# Designing an antibody against a pRiA4b Orf3-like protein

The target is a bacterial plasmid pRiA4b Orf3-like domain-containing protein, and the sequence shown may be just one domain of it. The site spans helices and loops, mixing many acidic side chains with hydrophobic ones.

Target sequence: MIWTLKIECEWGRHLEEECIRMIEIEEESTLYDLHLLIQKLVKFDNDHLFEFFRGRHFKNRKPLFSEDAWDFDYEKAIDNYHQMTLNEIYPLPKGLKLFYHFDFGDDWIFKITKSRKKPKSPDKDVEYPQLIESIGPSPQQYPIWEE

The binder is an antibody Fv, made of heavy-chain and light-chain variable domains.

Starting design: VH: DVQLQESGPSLVKPSQTLSLTCSVTGDSLIIIGFSWIRKFPGNRLEYMGYVLNNGNTNYNPSLKSRISITRDTSKNQYYLDLNSVTTEDTATYYCANLLAFYWGQGTLVTVSA VL: DIVLTQSPATLSVTPGNSVSLSCRASQSVGNRLHWYQQKSHESPRLLIKYASRLESGIPSRFSGSGSGTDFTLSINSVETEDFGMYFCQQNDNRPTTFGGGTKLEIK

Here is the predicted structure of the unmutated complex.
Amino acid sequence: MIWTLKIECEWGRHLEEECIRMIEIEEESTLYDLHLLIQKLVKFDNDHLFEFFRGRHFKNRKPLFSEDAWDFDYEKAIDNYHQMTLNEIYPLPKGLKLFYHFDFGDDWIFKITKSRKKPKSPDKDVEYPQLIESIGPSPQQYPIWEE
Amino acid sequence: DVQLQESGPSLVKPSQTLSLTCSVTGDSLIIIGFSWIRKFPGNRLEYMGYVLNNGNTNYNPSLKSRISITRDTSKNQYYLDLNSVTTEDTATYYCANLLAFYWGQGTLVTVSA
Amino acid sequence: DIVLTQSPATLSVTPGNSVSLSCRASQSVGNRLHWYQQKSHESPRLLIKYASRLESGIPSRFSGSGSGTDFTLSINSVETEDFGMYFCQQNDNRPTTFGGGTKLEIK
Repeated sequence: MIWTLKIECEWGRHLEEECIRMIEIEEESTLYDLHLLIQKLVKFDNDHLFEFFRGRHFKNRKPLFSEDAWDFDYEKAIDNYHQMTLNEIYPLPKGLKLFYHFDFGDDWIFKITKSRKKPKSPDKDVEYPQLIESIGPSPQQYPIWEE
Repeated sequence: DVQLQESGPSLVKPSQTLSLTCSVTGDSLIIIGFSWIRKFPGNRLEYMGYVLNNGNTNYNPSLKSRISITRDTSKNQYYLDLNSVTTEDTATYYCANLLAFYWGQGTLVTVSA
Repeated sequence: DIVLTQSPATLSVTPGNSVSLSCRASQSVGNRLHWYQQKSHESPRLLIKYASRLESGIPSRFSGSGSGTDFTLSINSVETEDFGMYFCQQNDNRPTTFGGGTKLEIK
């Protein structure tokens, strides 16, 4: 089934304008697939570490899964993102939202919201995931300070 | 259509440092971390370790004292240094993404006097 | 380290027949067991991830099963392009380890 997700940039060191992307995506898509999609949608270089977390707000982090390992935590998190699918993550516990955090220095944070639209069957002429609405320009990951 | 390409010398003398470069090309350039794997004669595979884009590393304990994996994100290049090599380090060396799902073409390195 | 034991070491088959390749882990790896094909002078190609999930672009005649310690790669109606080396990988416990491989060859 195909879901509609709203992806909106909530924070970023260089965020200047609203950035919202509405997309159609397969419910079996993984969090790793979602990471790659967000990078493409906002035209970032995918050159920093990232994580997914839950929270009521982007400042109230709850881990998506329990981790106690040292530097092992990140490799295992990435491995888990290759397995965790959207239909296993949603619905979230009441009051929690899903967030994507990219670049722990510049703190790009995106909120991901599942639309209440009914899931639909894939259209055979459409390649998914598909961008269906775009509000605002892509943020500048590396602003140009010229010159 | 990410491509990983290993490069470096094909012959290294015992006791020297083996140094290899992995270059990443394609429109999906960035892999969160990068791994090195080697295949010995006789088809035995050994995972050597990884580096994350923030520079953090994890090495196979069997190589910990001899191995260094580094990266230059501005060049999309990742490096393997293996110190104090012996003929037992003769292998085909591959770079791969963090979880080893995508592998480069490999480069044969022979360690011989 | 987790040891992955693959059997048989060599498997001869006439094209059109079906085969099963075994990978046994020295301790449970859950579903974190992956299968690769490597043909002569080529890089390894991922076939199956997480025991049973077919990688995109891989023909449906390939399938994987098992969990814990015992895993199987099945090839229904082997084709001539399927001959080569097959190996399993676990990434449940560090370090990641690989099986010794099974050579699939024409009978």

Numbering is sequential along each chain and follows no antibody scheme. The target's helices contribute Tyr32, Leu36 and much of the stretch from Tyr74 to Gln83. Its loop residues include Asp45 to Leu49, Glu67, Asp73 and Asp103, and a strand adds Phe50.

Every structure and change in binding described here is computed, not measured.

## The loops of both chains

Trial 1. What do heavy-chain Ile32Thr and Phe101Tyr do together with light-chain Arg32Thr?

Prediction: They are predicted to weaken binding, so the starting design stays. The substitutions place hydroxyl groups in CDR-H1, CDR-H3 and CDR-L1, respectively. Neither design can be placed reliably on the target, so contacts cannot explain the difference.

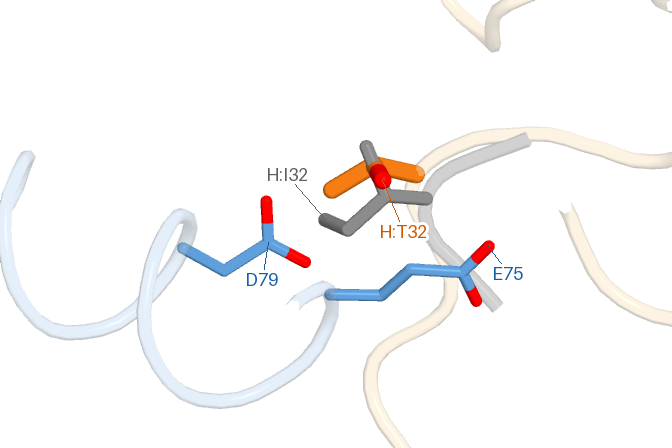
Heavy-chain Ile32Thr is shown near target Glu75 and Asp79, with the old binder laid onto the new pose, the old side chain gray, the new one orange and target residues blue. Throughout, dashed lines are the polar contacts of just the one model drawn; some don't hold up in repeat predictions, and the text doesn't count them.

Trial 2. How does the design fare with heavy-chain Ile30Lys, Ile32Pro and Leu98Pro?

Prediction: It is predicted to bind more weakly than the start, and the substitutions are dropped. Aliphatic side chains in CDR-H1 and CDR-H3 give way to a charged lysine and backbone-constraining prolines. The pose remains uncertain, and no single substitution can be blamed.

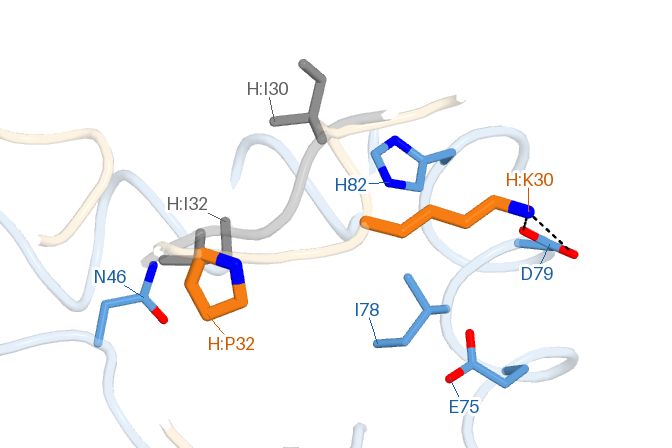
Heavy-chain Ile32Pro and Ile30Lys appear with target Asn46, Glu75, Ile78, Asp79 and His82, the old binder laid onto the new pose.

## Along the target's acidic helix

Trial 3. What happens with light-chain Asn91Arg in CDR-L3?

Prediction: This substitution is predicted to strengthen binding and gives the best design so far. The antibody now takes up a defined pose, in which the arginine forms a salt bridge with target Glu75. A long, positive side chain plausibly suits this acidic surface better than a short, neutral amide.

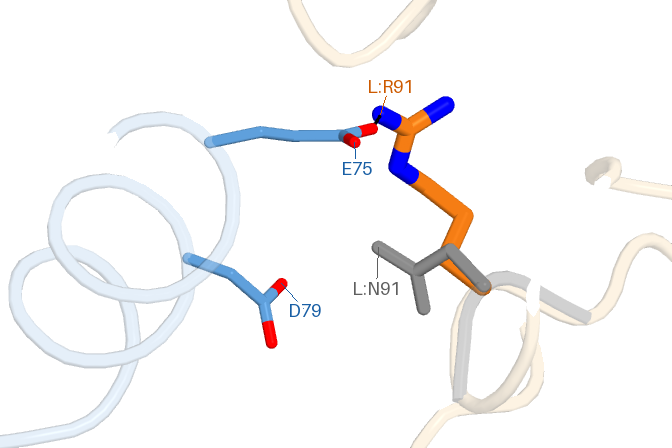
Light-chain Asn91Arg is shown with target Glu75 and Asp79.

Trial 4. What follows from heavy-chain Leu98Ile with light-chain Tyr50His and Arg53Asn?

Prediction: The combination is predicted to diminish binding greatly and is not kept. Beforehand, heavy-chain Leu98 rests against target Ile78. In CDR-L2, light-chain Tyr50 hydrogen-bonds to the side chain and backbone of target Asp79 and lies against Asp79, His82 and Gln83, while light-chain Arg53 hydrogen-bonds to the backbone of target Gln83. Afterward, no reliable pose remains. Altered branching or shorter reach could be responsible, but their effects cannot be separated.

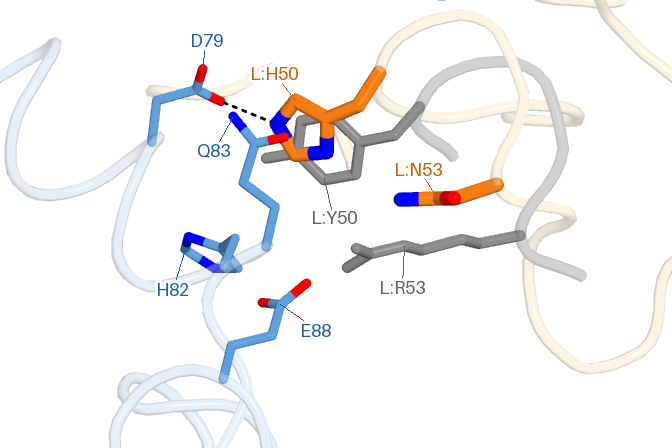
Light-chain Tyr50His and Arg53Asn are shown with target Asp79, His82, Gln83 and Glu88.

Trial 5. How does light-chain Arg32Tyr in CDR-L1 affect the design?

Prediction: It is predicted to be harmful, so arginine stays. Although close to the positive charge of target Lys76, the arginine makes a salt bridge with target Asp79 and a hydrogen bond to Asn80. With tyrosine the pose becomes uncertain, suggesting that those polar contacts outweigh the nearby repulsion.

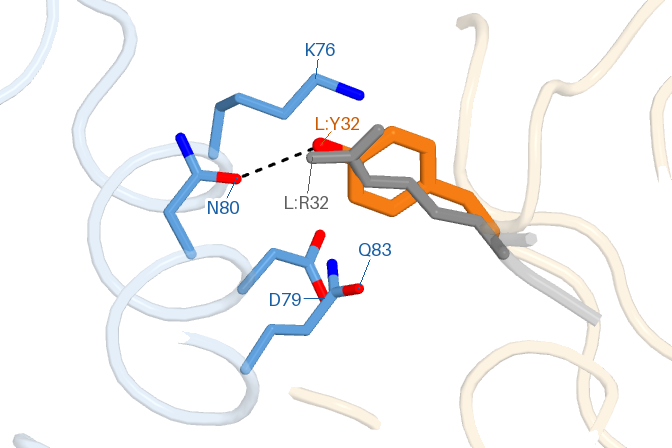
Light-chain Arg32Tyr appears with target Lys76, Asp79, Asn80 and Gln83.

## The heavy-chain side of the interface

Trial 6. What does heavy-chain Asn53Ile do in CDR-H2?

Prediction: It is predicted to boost binding and joins light-chain Arg91 in the best design so far. Asparagine only grazes target Asn46 and Asp47, whereas isoleucine settles against Asp47 and His48. Heavy-chain Leu29 also gains contact with target Asn46. The likely benefit is a closer fit, since even a polar loop offers carbon surfaces to an aliphatic side chain.

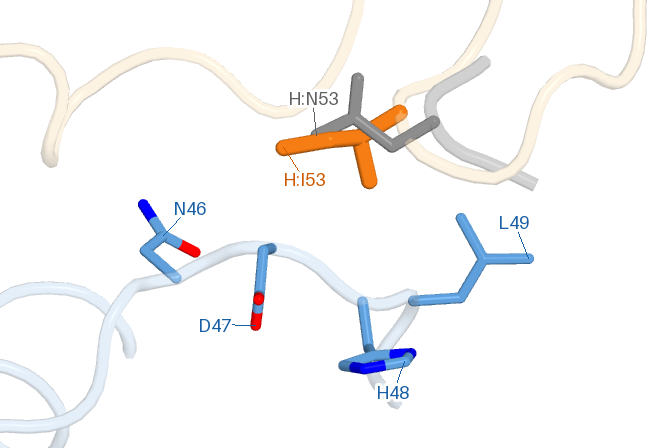
Heavy-chain Asn53Ile is shown with target Asn46, Asp47, His48 and Leu49.

Trial 7. What is the effect of heavy-chain Leu98Tyr in CDR-H3?

Prediction: The variant is predicted to bind far more weakly, and leucine is retained. Leucine sits against target Ile78, but with tyrosine the antibody has no dependable placement. The larger, rigid ring and its hydroxyl may not fit this hydrophobic contact.

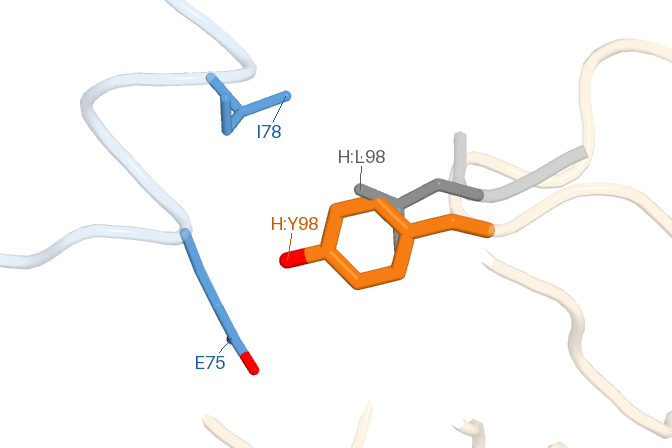
Heavy-chain Leu98Tyr appears with target Glu75 and Ile78.

Trial 8. What comes of heavy-chain Tyr50Gly in CDR-H2?

Prediction: This is predicted to weaken binding and is set aside. The tyrosine lies against target Glu75, while glycine makes no lasting contact. Elsewhere, heavy-chain Leu98 shifts from target Ile78 to Glu75, light-chain Arg91 moves its salt bridge from target Glu75 to Asp79, and light-chain Asp92 gains one with target Lys76. The ring may help hold the antibody in register along the helix.

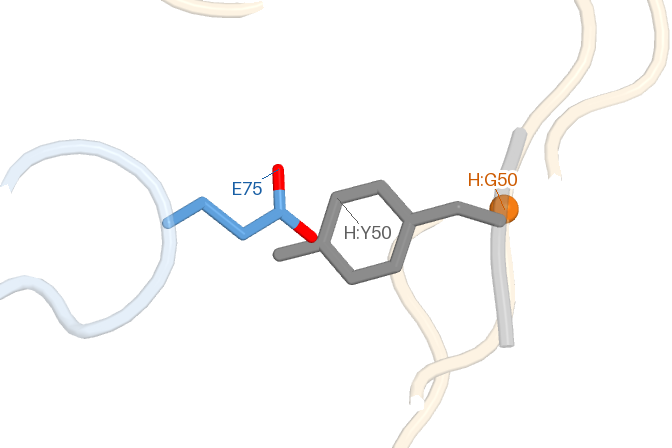
Heavy-chain Tyr50Gly is shown with target Glu75.

Trial 9. And heavy-chain Tyr50Gln, at the same position?

Prediction: Glutamine is also predicted to diminish binding, so tyrosine remains. The new amide hydrogen-bonds to target Glu75, and light-chain Asp92 again gains a salt bridge with target Lys76. These polar gains apparently fail to replace the broad packing surface of the ring.

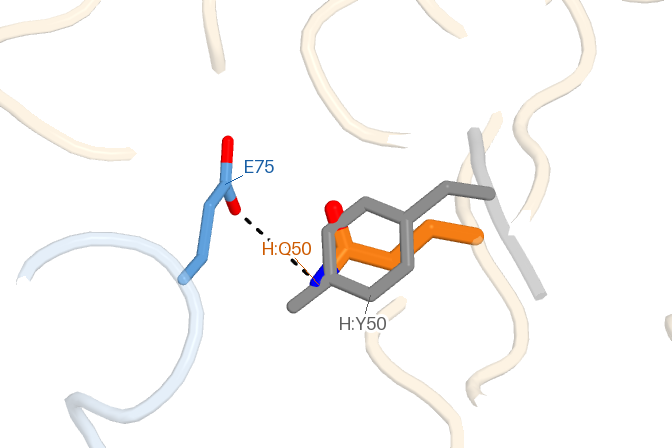
Heavy-chain Tyr50Gln is shown with target Glu75.

## Across the target's loop and helix

Trial 10. How do heavy-chain Leu29Lys and Asn54Glu combine with light-chain Tyr50Asn?

Prediction: The design is predicted to bind more tightly, and all three substitutions are carried forward. In CDR-H1, heavy-chain Lys29 trades leucine's packing against target Lys40 and Asn46 for a salt bridge with Asp45, keeping its backbone hydrogen bond to Asn46. In CDR-H2, heavy-chain Glu54 retains asparagine's contact with target Leu49, adds packing against His48, and hydrogen-bonds to His48 and the Leu49 backbone, though it lies near the like charge of target Asp103.

Light-chain Asn50 touches target Gln83 but gives up tyrosine's contacts with Asp79 and His82. Target Lys76 gains packing from light-chain Arg32 and a salt bridge from light-chain Asp92, while light-chain Arg94 loses its salt bridge with target Glu75. The new loop contacts may outweigh the losses on the helix, but no substitution can be credited alone.

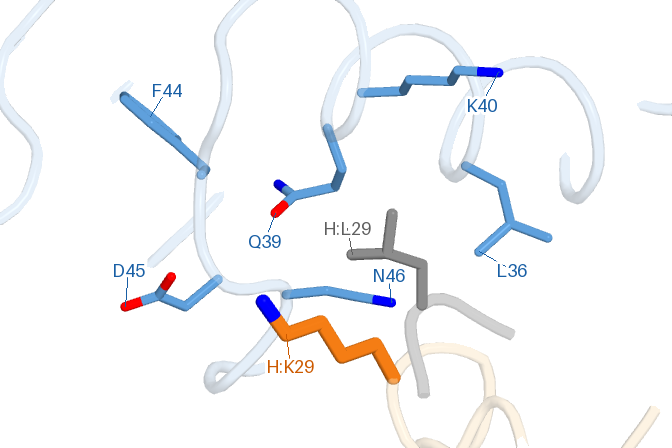
Heavy-chain Leu29Lys appears with target Leu36, Gln39, Lys40, Phe44, Asp45 and Asn46.

## The light-chain CDR-L3 loop

Trial 11. What does light-chain Thr96Val do?

Prediction: It is predicted to leave binding about the same and is not adopted. Threonine and the similarly shaped valine both merely brush target Glu75, so the hydroxyl probably contributes little.

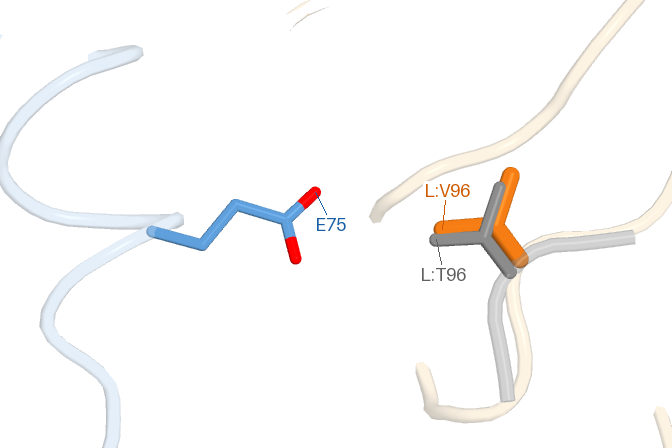
Light-chain Thr96Val is shown with target Glu75.

Trial 12. How does the design respond to light-chain Arg94Asn?

Prediction: The substitution is predicted to be harmless but no real help, and the best design so far keeps arginine. A salt bridge with target Asp73 gives way to a glancing contact with Glu75. That bridge seems to add little, as can happen when water competes for the charges.

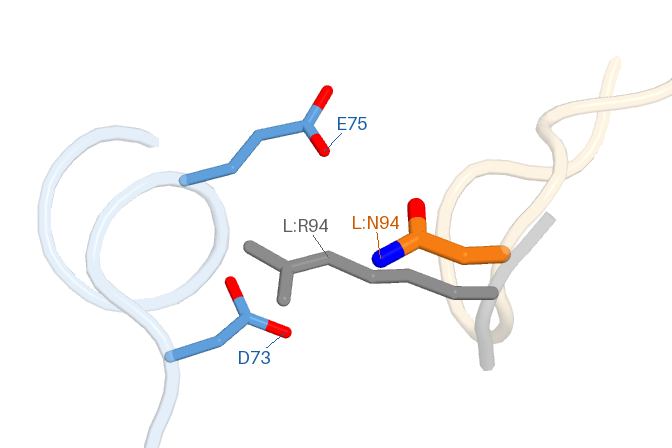
Light-chain Arg94Asn appears with target Asp73 and Glu75.

## The heavy-chain CDR-H1 and CDR-H2 loops

Trial 13. What happens with heavy-chain Ile53Phe?

Prediction: It is predicted to weaken binding sharply, so isoleucine stays. Phenylalanine keeps the contact with target Asp47 but loses His48. Heavy-chain Ile30, Ile32 and Leu98 also lose their packing against target Leu36, Leu49 and Ile78, respectively. The bulkier ring probably unseats the heavy chain, disturbing hydrophobic contacts well beyond its own position.

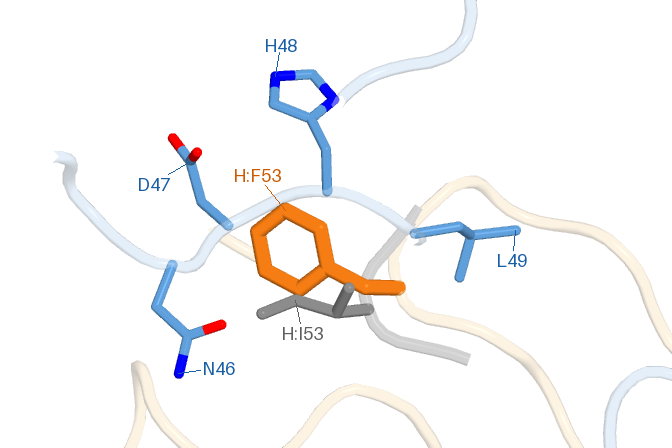
Heavy-chain Ile53Phe is shown with target Asn46, Asp47, His48 and Leu49.

Trial 14. What is the effect of heavy-chain Lys29Asn?

Prediction: Binding is predicted to be essentially unchanged, and lysine is retained. Asparagine loses the salt bridge with target Asp45 but preserves the hydrogen bond from its own backbone to target Asn46. Leucine, lysine and asparagine all make that bond, and the positive charge appears dispensable.

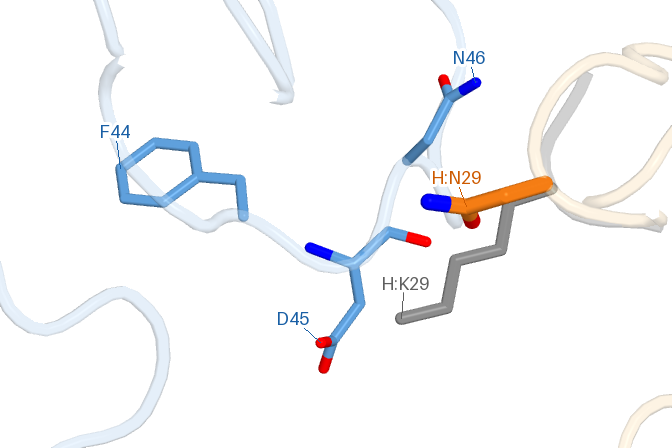
Heavy-chain Lys29Asn appears with target Phe44, Asp45 and Asn46.

Trial 15. What does heavy-chain Tyr50Lys do?

Prediction: It is predicted to be very harmful and is not kept. Tyrosine packs against target Glu75, and although lysine could in principle pair with that acid, the pose becomes unreliable. Together with the glycine and glutamine results, this suggests that the ring's shape matters more here than a complementary charge.

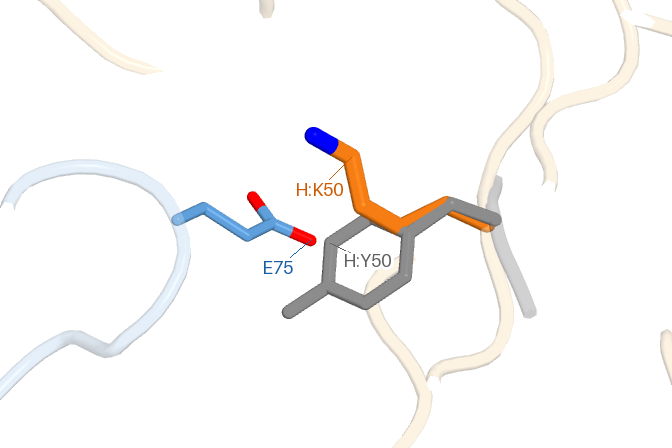
Heavy-chain Tyr50Lys is shown with target Glu75.

## The whole interface

The best design overall comes from trial 10. It carries heavy-chain Leu29Lys, Asn53Ile and Asn54Glu with light-chain Tyr50Asn and Asn91Arg. It is predicted to bind far more tightly than the start, with moderate confidence in the modelled interface.

Final design: VH: DVQLQESGPSLVKPSQTLSLTCSVTGDSKIIIGFSWIRKFPGNRLEYMGYVLIEGNTNYNPSLKSRISITRDTSKNQYYLDLNSVTTEDTATYYCANLLAFYWGQGTLVTVSA VL: DIVLTQSPATLSVTPGNSVSLSCRASQSVGNRLHWYQQKSHESPRLLIKNASRLESGIPSRFSGSGSGTDFTLSINSVETEDFGMYFCQQRDNRPTTFGGGTKLEIK

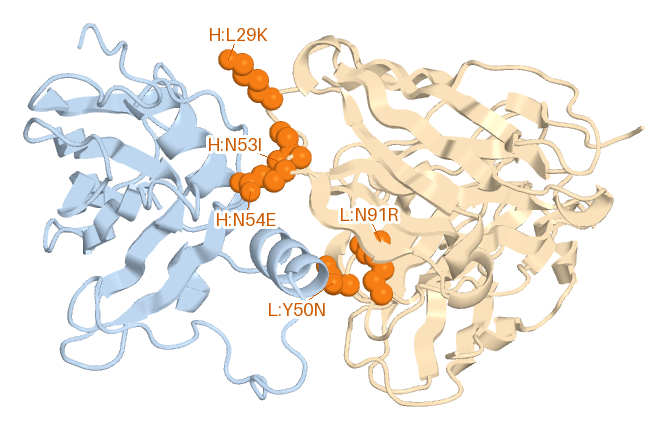
The final complex is shown with the target pale blue, the binder pale orange and side chains that differ from the start as orange spheres.

What does this target want from a binder? The predictions favor closely fitted hydrophobic side chains on the heavy chain: tyrosine at 50 against target Glu75, isoleucine at 53 against target Asp47 and His48, and leucine at 98 against target Ile78. Heavy-chain Ile30, Ile32, Leu52, Leu99 and Phe101 extend this packing, and heavy-chain Glu54 hydrogen-bonds to the target's loop, though none of these is tested alone.

On the light chain, the predictions favor arginine at 32, pairing with target Glu67 and Asp79, and at 91, although the latter's salt bridge with target Glu75 is not among the final contacts. Light-chain Asn31, Asn50 and Arg53 meet target Gln83, and light-chain Asp92 pairs with target Lys76. Heavy-chain position 29 and light-chain positions 94 and 96 tolerate the single substitutions tried.

The predictions argue against aromatic bulk at heavy-chain 53 or 98, against removing light-chain Arg32, and against giving up the ring of heavy-chain Tyr50 for a hydrogen bond or a positive charge.